# Mutations in a minibinder against Legionellales SecC

A helix-borne tryptophan is the most distinctive residue at this site on the zinc chelation protein SecC from Legionellales. The binder is an 83-residue minibinder.

Target sequence: MMFQEGCPCGSDCQYVMCCGRMIEGGVRAQTPEMLMRSRYTAYTRSDIDYIDRTVAGDARRDFCARSAKRWAQSVVWQSLSVMDVSSVDAFSRVGTVTFEVRYIEQGQLCVMTEKSRFECINGEWFYVAAEVSSVSVE

Starting binder: MSEEEKKEAEELKAELKAKIKAILKEAKEKDGIVLEADVDPDKGKLYLQPFQSDKYRPVVRKMVRALARHRRKMRRLRRRYRR

This is the structural model for those sequences.
């Protein structure tokens, strides 16, 4: 019942106990998957400041907050599905997450699949690149 | 499927591929954005190079619109030849 109004990322938890801890509560994401889920949730809430503070590397170089906000506000977010996650431990500095996002843009259902790379910098995970990306329309 | 329908379908696929190339060319020439992409018209899928970032989003959006328009044209074509 309460969990059906859960975090946009599709976990079984309420937002405040899931992605909200990182987005609003200042908790550092402990894994690439936690960071990826929180960034998706931030997009669904148009919280581009969170996107900005969690991007680094090649993705930082090309980051445009205005473009990100326009996109986030222009679509109806449908779902996130995490398909694969690289193994990480306390010493890992690189990780990947492969995921699928379904969204409606201009009346068209779009399905984006991406393998995103993350890096741990000074104990904090950042999104740094898309290794593989595709978009289909249904 | 008639040979007429097949010919029209191939023309629409060629038109889509040309449109994708034009979008990429314009992005490079006008904005200095280098993005490599490939389209599979039969699957309705756009494959993007690994360096995808937020600055490429407007270019990707144009290509997705072209792909969506192509899908609608194909649906209309099939309805015209449906018995």
């Amino acid at each position: 019942m309460m969990f059906q109004e859960g975090c946009p990322c599709g976990s079984d938890c309420q937002y405040v106990m899931c992605c909200g801890r990182m987005i609003e509560g200042g908790v550092r994401a402990q894994t690439p998957e936690m960071l990826m889920r929180s960034r998706y949730t931030a997009y669904t809430r148009s919280d581009i400041d969170y996107i900005d503070r969690t991007v680094a590397g090649d993705a930082r170089r090309d980051f445009c907050a205005r473009s990100a906000k326009r996109w986030a506000q222009s679509v109806v977010w449908q779902s996130l599905s995490v398909m694969d996650v690289s193994s990480v431990d306390a010493f890992s500095r690189v990780g990947t997450v492969t995921f699928e996002v379904r969204y409606i843009e201009q009346g068209q259902l779009c399905v984006m699949t991406e393998k995103s790379r993350f890096e741990c910098i000074n104990g904090e995970w950042f999104y740094v690149a898309a290794e593989v990306s595709s978009v289909s329309v249904e | 499927m008639s040979e007429e329908e097949k010919k029209e379908a191939e023309e629409l696929k060629a038109e889509l591929k040309a449109k994708i190339k034009a979008i990429l060319k314009e992005a490079k020439e006008k904005d200095g954005i280098v993005l490599e992409a490939d389209v599979d018209p039969d699957k309705g899928k756009l494959y993007l190079q690994p360096f995808q970032s937020d600055k490429y989003r407007p270019v990707v959006r144009k290509m997705v619109r072209a792909l969506a328009r192509h899908r609608r044209k194909m649906r209309r074509l099939r309805r015209r030849y449906r018995r």

All structures and effects on binding are computed, not measured.

Initially, the binder's second strand pairs with a target strand, its Leu46 and Leu48 making backbone hydrogen bonds to target Val135 and Ser133. A loop follows, then the binder's second helix, which rests Arg57 on target Trp71. Each step mutates the working design, the best binder so far.

## Step 1: aspartate 54 to lysine and leucine 67 to lysine

The two lysines are predicted to weaken binding sharply, and no reliable pose emerges. Binder Asp54, in the loop, had hydrogen-bonded through its backbone to target Ser67, while Leu67, on the helix, lay against target Val137. Either reversing a charge or placing one beside a valine could be responsible.

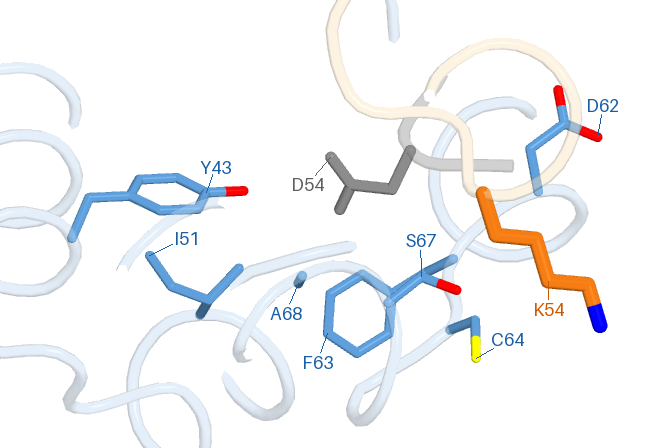
Aspartate 54 to lysine near target Cys64, Ser67 and Ala68, with the old side chain gray, the new one orange and target residues blue. Here and below, any dashes link polar atoms that lie close in one sampled model; the text counts only contacts that most of the models share.

## Step 2: aspartate 54 to methionine

Applied to this binder, methionine 54 is predicted to be neutral. It packs against target Ser67, Ala68 and Trp71, but the hydrogen bond to Ser67 disappears. Nonpolar contact may offset that loss. Asp54 stays.

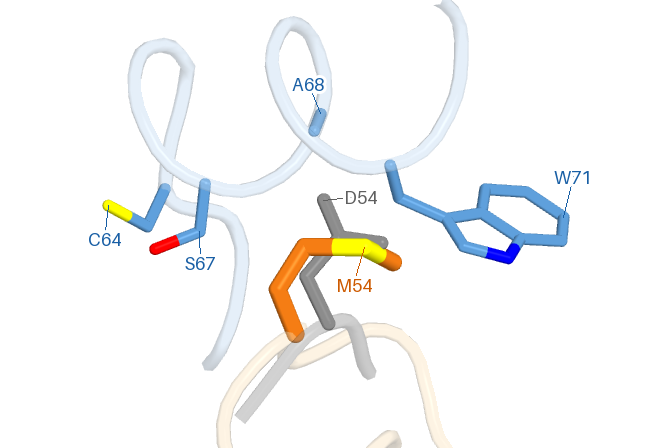
Aspartate 54 to methionine near target Ser67, Ala68 and Trp71, with the old binder laid onto the new pose.

## Step 3: arginine 61 to leucine

The leucine 61 variant performs on par with the working design in the model. This helix position gives up a salt bridge to target Glu105 and instead packs against target Glu105 and Gln106, while binder Lys45 loses its contacts. The salt bridge appears dispensable, but the mutation is not kept.

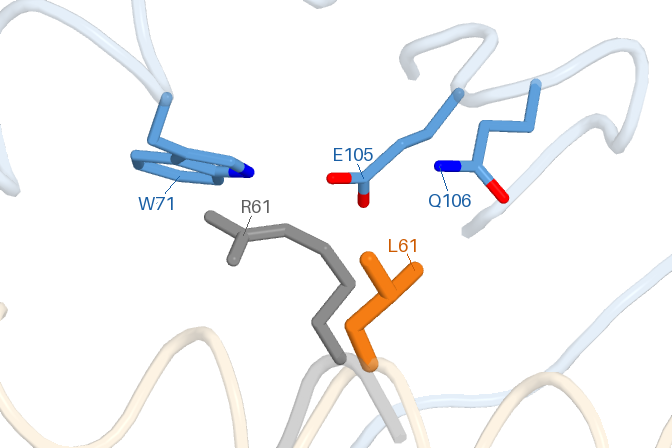
Arginine 61 to leucine near target Trp71, Glu105 and Gln106.

## Step 4: glutamine 52 to phenylalanine and alanine 68 to arginine

This variant is expected to bind less tightly than the working design. In the binder loop, Gln52 had rested on target Ser133, whereas Phe52 only grazes target Tyr43, Glu114 and Tyr127. On the binder helix, Arg68 adds a hydrogen bond to target Gln108. A poorly seated ring may outweigh that bond, though the effects cannot be separated.

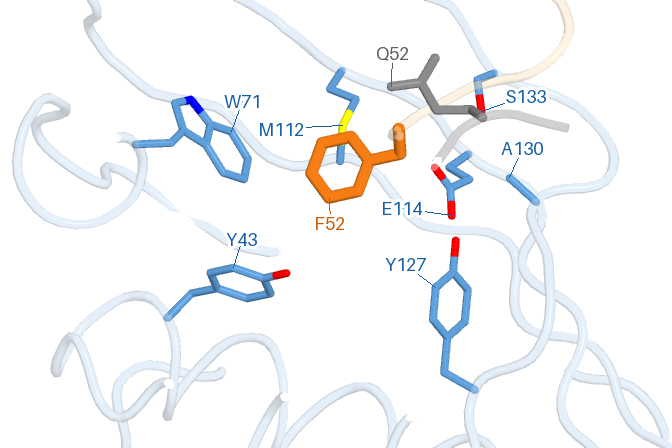
Glutamine 52 to phenylalanine near target Tyr43, Glu114, Tyr127 and Ser133.

## Step 5: leucine 46 to lysine and proline 50 to leucine

Together these mutations greatly weaken modelled binding and leave the pose uncertain. Binder Leu46 had paired with target Val135, and Pro50, in the loop, had packed against target Glu131. A charge may suit the valine's neighborhood poorly, or the loop may need proline's rigidity.

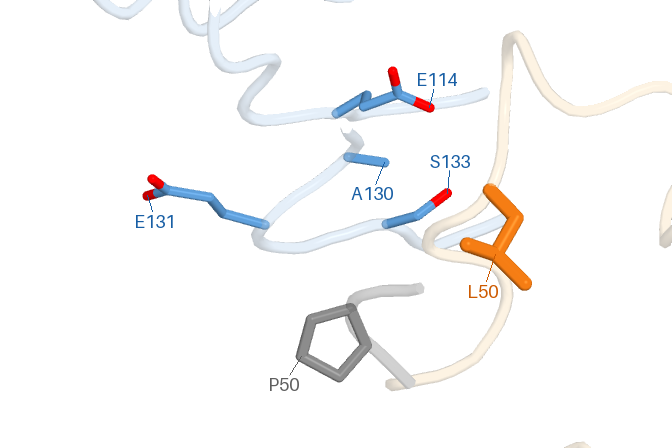
Proline 50 to leucine near target Ala130, Glu131 and Ser133, with the variant laid onto the earlier pose.

## Step 6: proline 50 to leucine and tyrosine 56 to glycine

This pair is predicted to leave binding unchanged and is not retained. Neither new residue touches the target consistently, although Tyr56, on the binder helix, had only brushed target Asp62. Binder Lys55 also loses its salt bridge to that aspartate. Since Leu50 is tolerated here, Lys46 becomes the likelier cause of the loss in step 5.

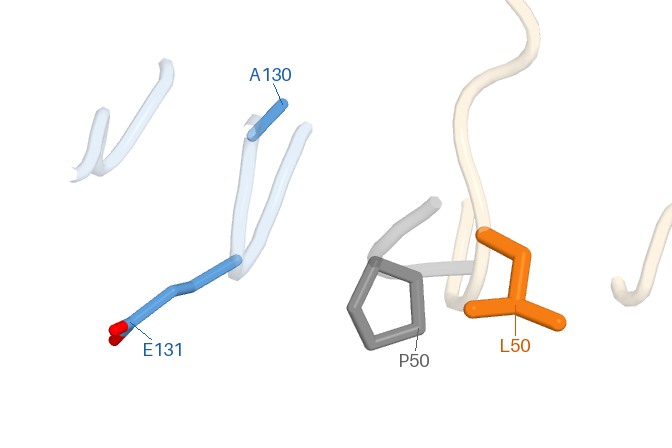
Proline 50 to leucine beside target Ala130 and Glu131.

## Step 7: leucine 46 to tryptophan and leucine 67 to methionine

These mutations are predicted to be highly detrimental, with no dependable pose. The binder leucines had met target Val135 and Val137, respectively. Both replacements are hydrophobic, so shape may matter, with the bulky indole perhaps disturbing strand pairing.

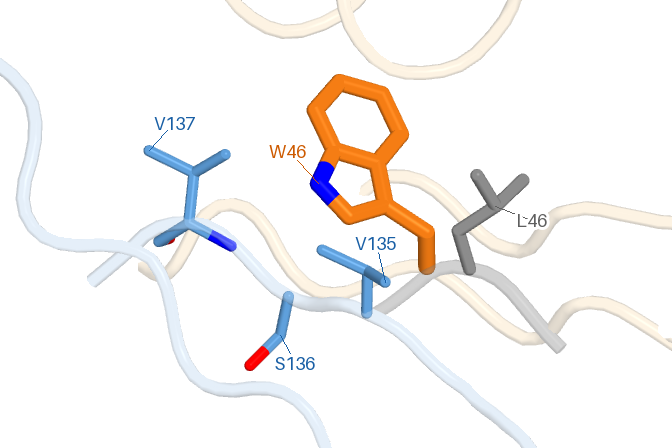
Leucine 46 to tryptophan beside target Val135, Ser136 and Val137.

## Step 8: glutamine 52 to tyrosine

The tyrosine 52 variant outperforms the working design in the model and replaces it. The loop residue leaves target Ser133 and packs against target Asp58, Ala59 and Ala129. In this background, a ring with a polar tip may suit that mixed acidic and nonpolar patch.

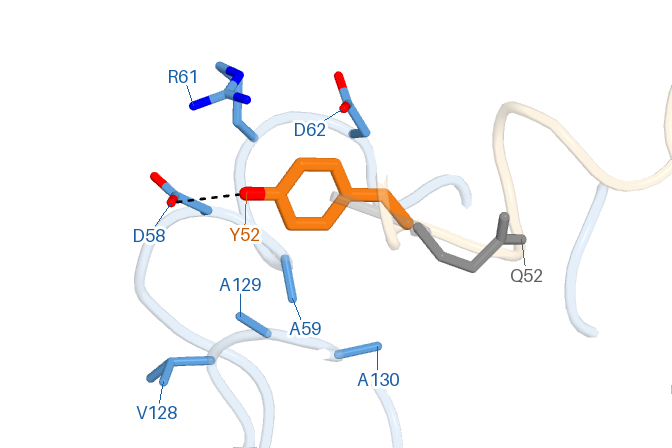
Glutamine 52 to tyrosine near target Asp58, Ala59 and Ala129.

## Step 9: tyrosine 47 to methionine

The methionine 47 variant is expected to bind about as tightly as the working design. Either side chain on this binder strand only skims target Ser133 and Ser134, which probably explains the indifference. Binder Phe51 gains contact with target Ser133 without evident benefit, and Tyr47 stays.

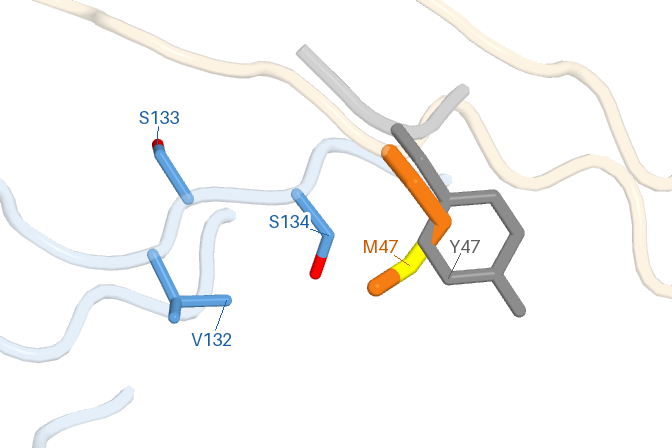
Tyrosine 47 to methionine beside target Val132, Ser133 and Ser134.

## Step 10: glycine 44 to leucine and phenylalanine 51 to arginine

This pair strengthens modelled binding and enters the working design. On the binder strand, Leu44 keeps glycine's backbone hydrogen bond to target Val137 and adds packing against it. In the loop, Phe51 had grazed target Ala130, and Arg51 finds no lasting partner. Binder Arg71 trades packing on Val137 for hydrogen bonds to target Gln108 and the Glu138 backbone, while binder Ala68 loosens from Gln108. Covering the valine is a plausible source of the gain, but neither mutation is tested alone.

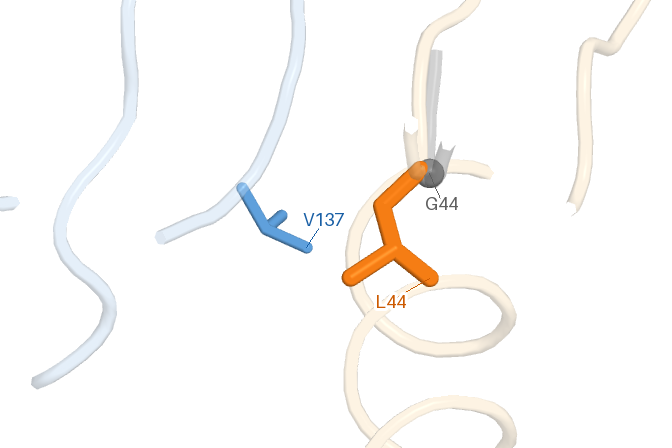
Glycine 44 to leucine beside target Val137.

## Step 11: lysine 45 to leucine

Leucine 45 is predicted to weaken binding severely. Lys45, on the binder strand, lay across target Ser134 and Ser136. Leucine reaches only Ser136, and the pose shifts. A long side chain with a polar end may suit these serines better. Lost packing alone does not explain the drop, since those contacts vanish without penalty in step 3.

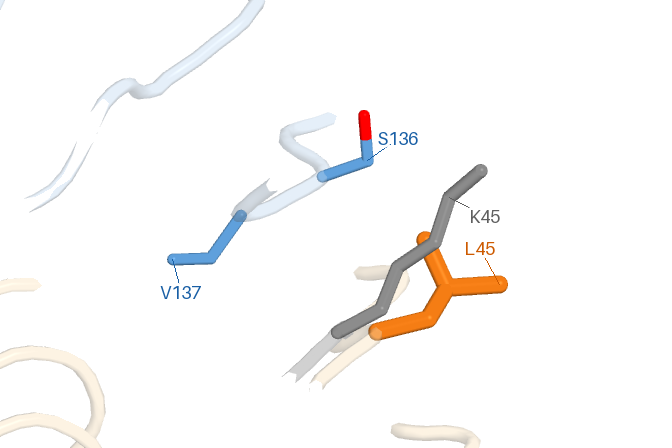
Lysine 45 to leucine near target Ser136 and Val137, with the old binder laid onto the new pose.

## Step 12: tyrosine 52 to glutamine

Restoring glutamine 52 is predicted to be neutral. By now, binder Tyr52 packs against target Tyr127 and hydrogen-bonds to it. Glutamine loses the bond but touches target Ala59 and Tyr127, while binder Leu48 gains packing and Tyr47 loses it. The ring's advantage thus seems to depend on the surrounding residues. The working design keeps Tyr52.

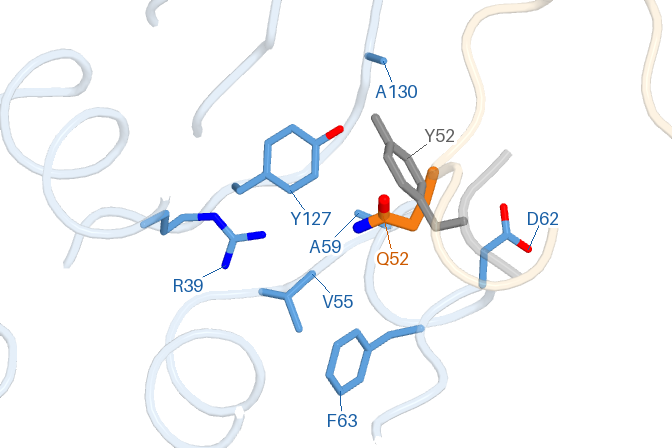
Tyrosine 52 to glutamine near target Ala59, Asp62 and Tyr127.

## Step 13: leucine 44 to arginine and arginine 57 to methionine

In the model, this variant performs worse than the working design. Binder Arg44 preserves the contacts with target Val137 and adds a hydrogen bond to its backbone. Met57 still rests on target Trp71, while binder Tyr47 slips off target Ser134. These contacts do not clearly explain the decline. Losing a possible cation–π interaction with the tryptophan, or placing charge against the valine, could contribute.

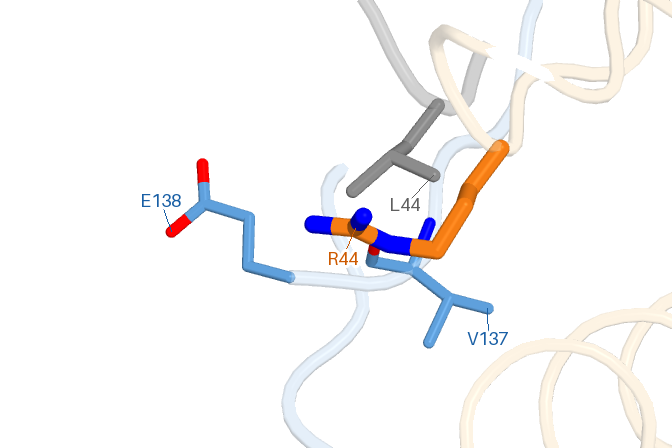
Leucine 44 to arginine beside target Val137 and Glu138.

## Step 14: proline 50 to leucine and alanine 68 to asparagine

This variant is expected to bind far less tightly, and its pose is unresolved. Binder Pro50 had by now settled against target Ala130 and Ser133, and Ala68 lightly touched target Gln108 and Val137. Asparagine, a poor helix former, may be at fault, or proline may matter more than it did in step 6.

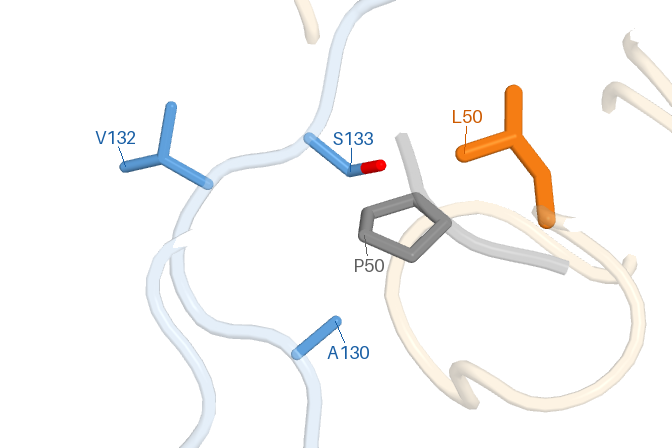
Proline 50 to leucine beside target Ala130, Val132 and Ser133.

## Step 15: lysine 45 to methionine and alanine 68 to isoleucine

The pair markedly weakens modelled binding and yields no trustworthy pose. As in step 11, a nonpolar residue replaces the binder lysine facing target Ser134 and Ser136. Branched Ile68 might also crowd target Gln108 and Val137, so the cause remains open.

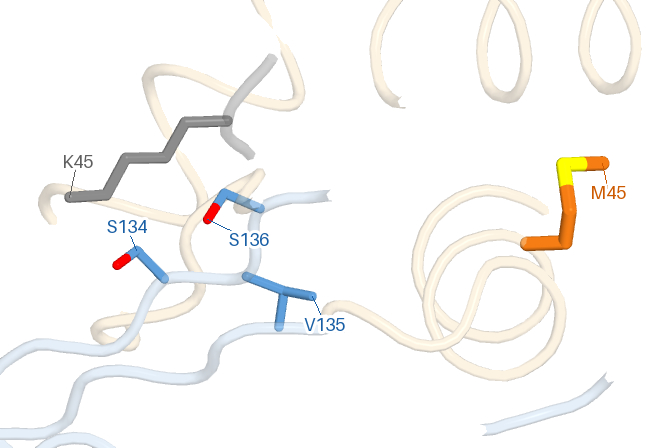
Lysine 45 to methionine near target Ser134, Val135 and Ser136, with the variant laid onto the earlier pose.

## Step 16: tyrosine 52 to glutamine and tyrosine 56 to threonine

These mutations are predicted to strengthen binding, and both are adopted. Binder Gln52 leaves target Tyr127 and only brushes target Tyr103, Met112, Ser133 and Val135. Binder Arg51 takes over the hydrogen bond and packing with Tyr127, and Leu46 now packs against Val135. Because Gln52 alone is neutral, the gain points to Thr56 or the combination. Neither tyrosine nor threonine at 56 holds a target contact, so the effect is probably indirect.

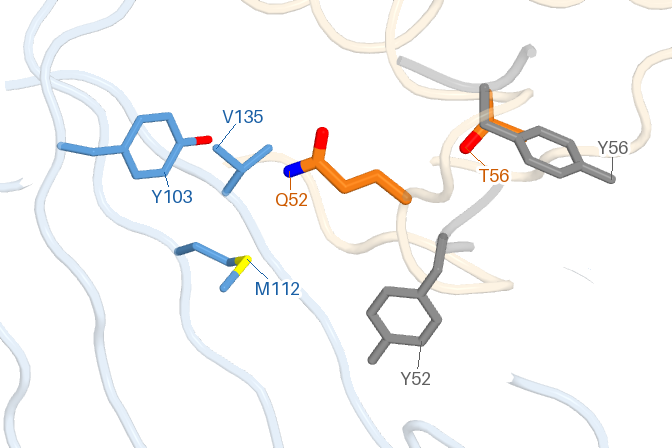
Tyrosine 52 to glutamine and tyrosine 56 to threonine, with target Tyr103, Met112 and Val135 and the old binder laid onto the new pose.

## The resulting design

The best design carries three net mutations: glycine 44 to leucine, phenylalanine 51 to arginine and tyrosine 56 to threonine. It is predicted to bind far better than the starting binder, with a confidently modelled interface.

Final binder: MSEEEKKEAEELKAELKAKIKAILKEAKEKDGIVLEADVDPDKLKLYLQPRQSDKTRPVVRKMVRALARHRRKMRRLRRRYRR

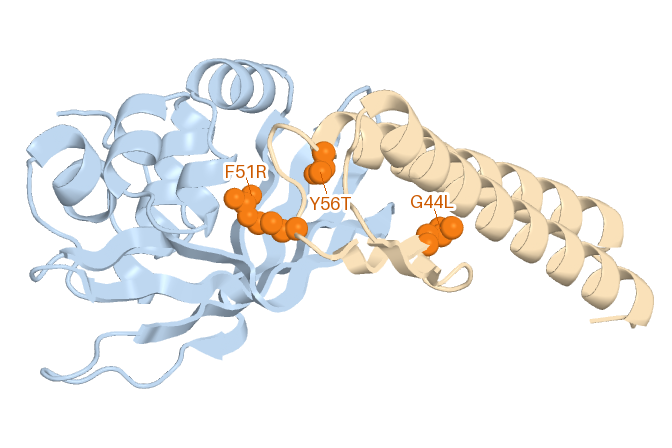
The final complex, with the target pale blue, the binder pale orange and side chains that differ from the start as orange spheres.

## What the predictions favor

The predictions favor a binder strand whose positions 44, 46 and 48 make backbone hydrogen bonds to target Val137, Val135 and Ser133. Medium-sized aliphatic side chains cover the two valines: binder Leu44 and Leu67 on Val137, and Leu46 and Val64 on Val135. Lysine at binder position 45, facing the target serines, has the clearest support from a single mutation.

Binder arginines surround this core, with Arg51 on target Tyr127, Arg57 on Trp71, Arg65 on Gln106, and Arg71 on Gln108 and Glu138. Binder positions 47, 54 and 61 each tolerate a nonpolar replacement, and the preference at 52 depends on context.

The predictions disfavor nonpolar residues at binder position 45. They also caution against charge at 44, 46 or 67, a large ring at 46, and anything bigger than alanine at 68, although that evidence comes only from paired mutations.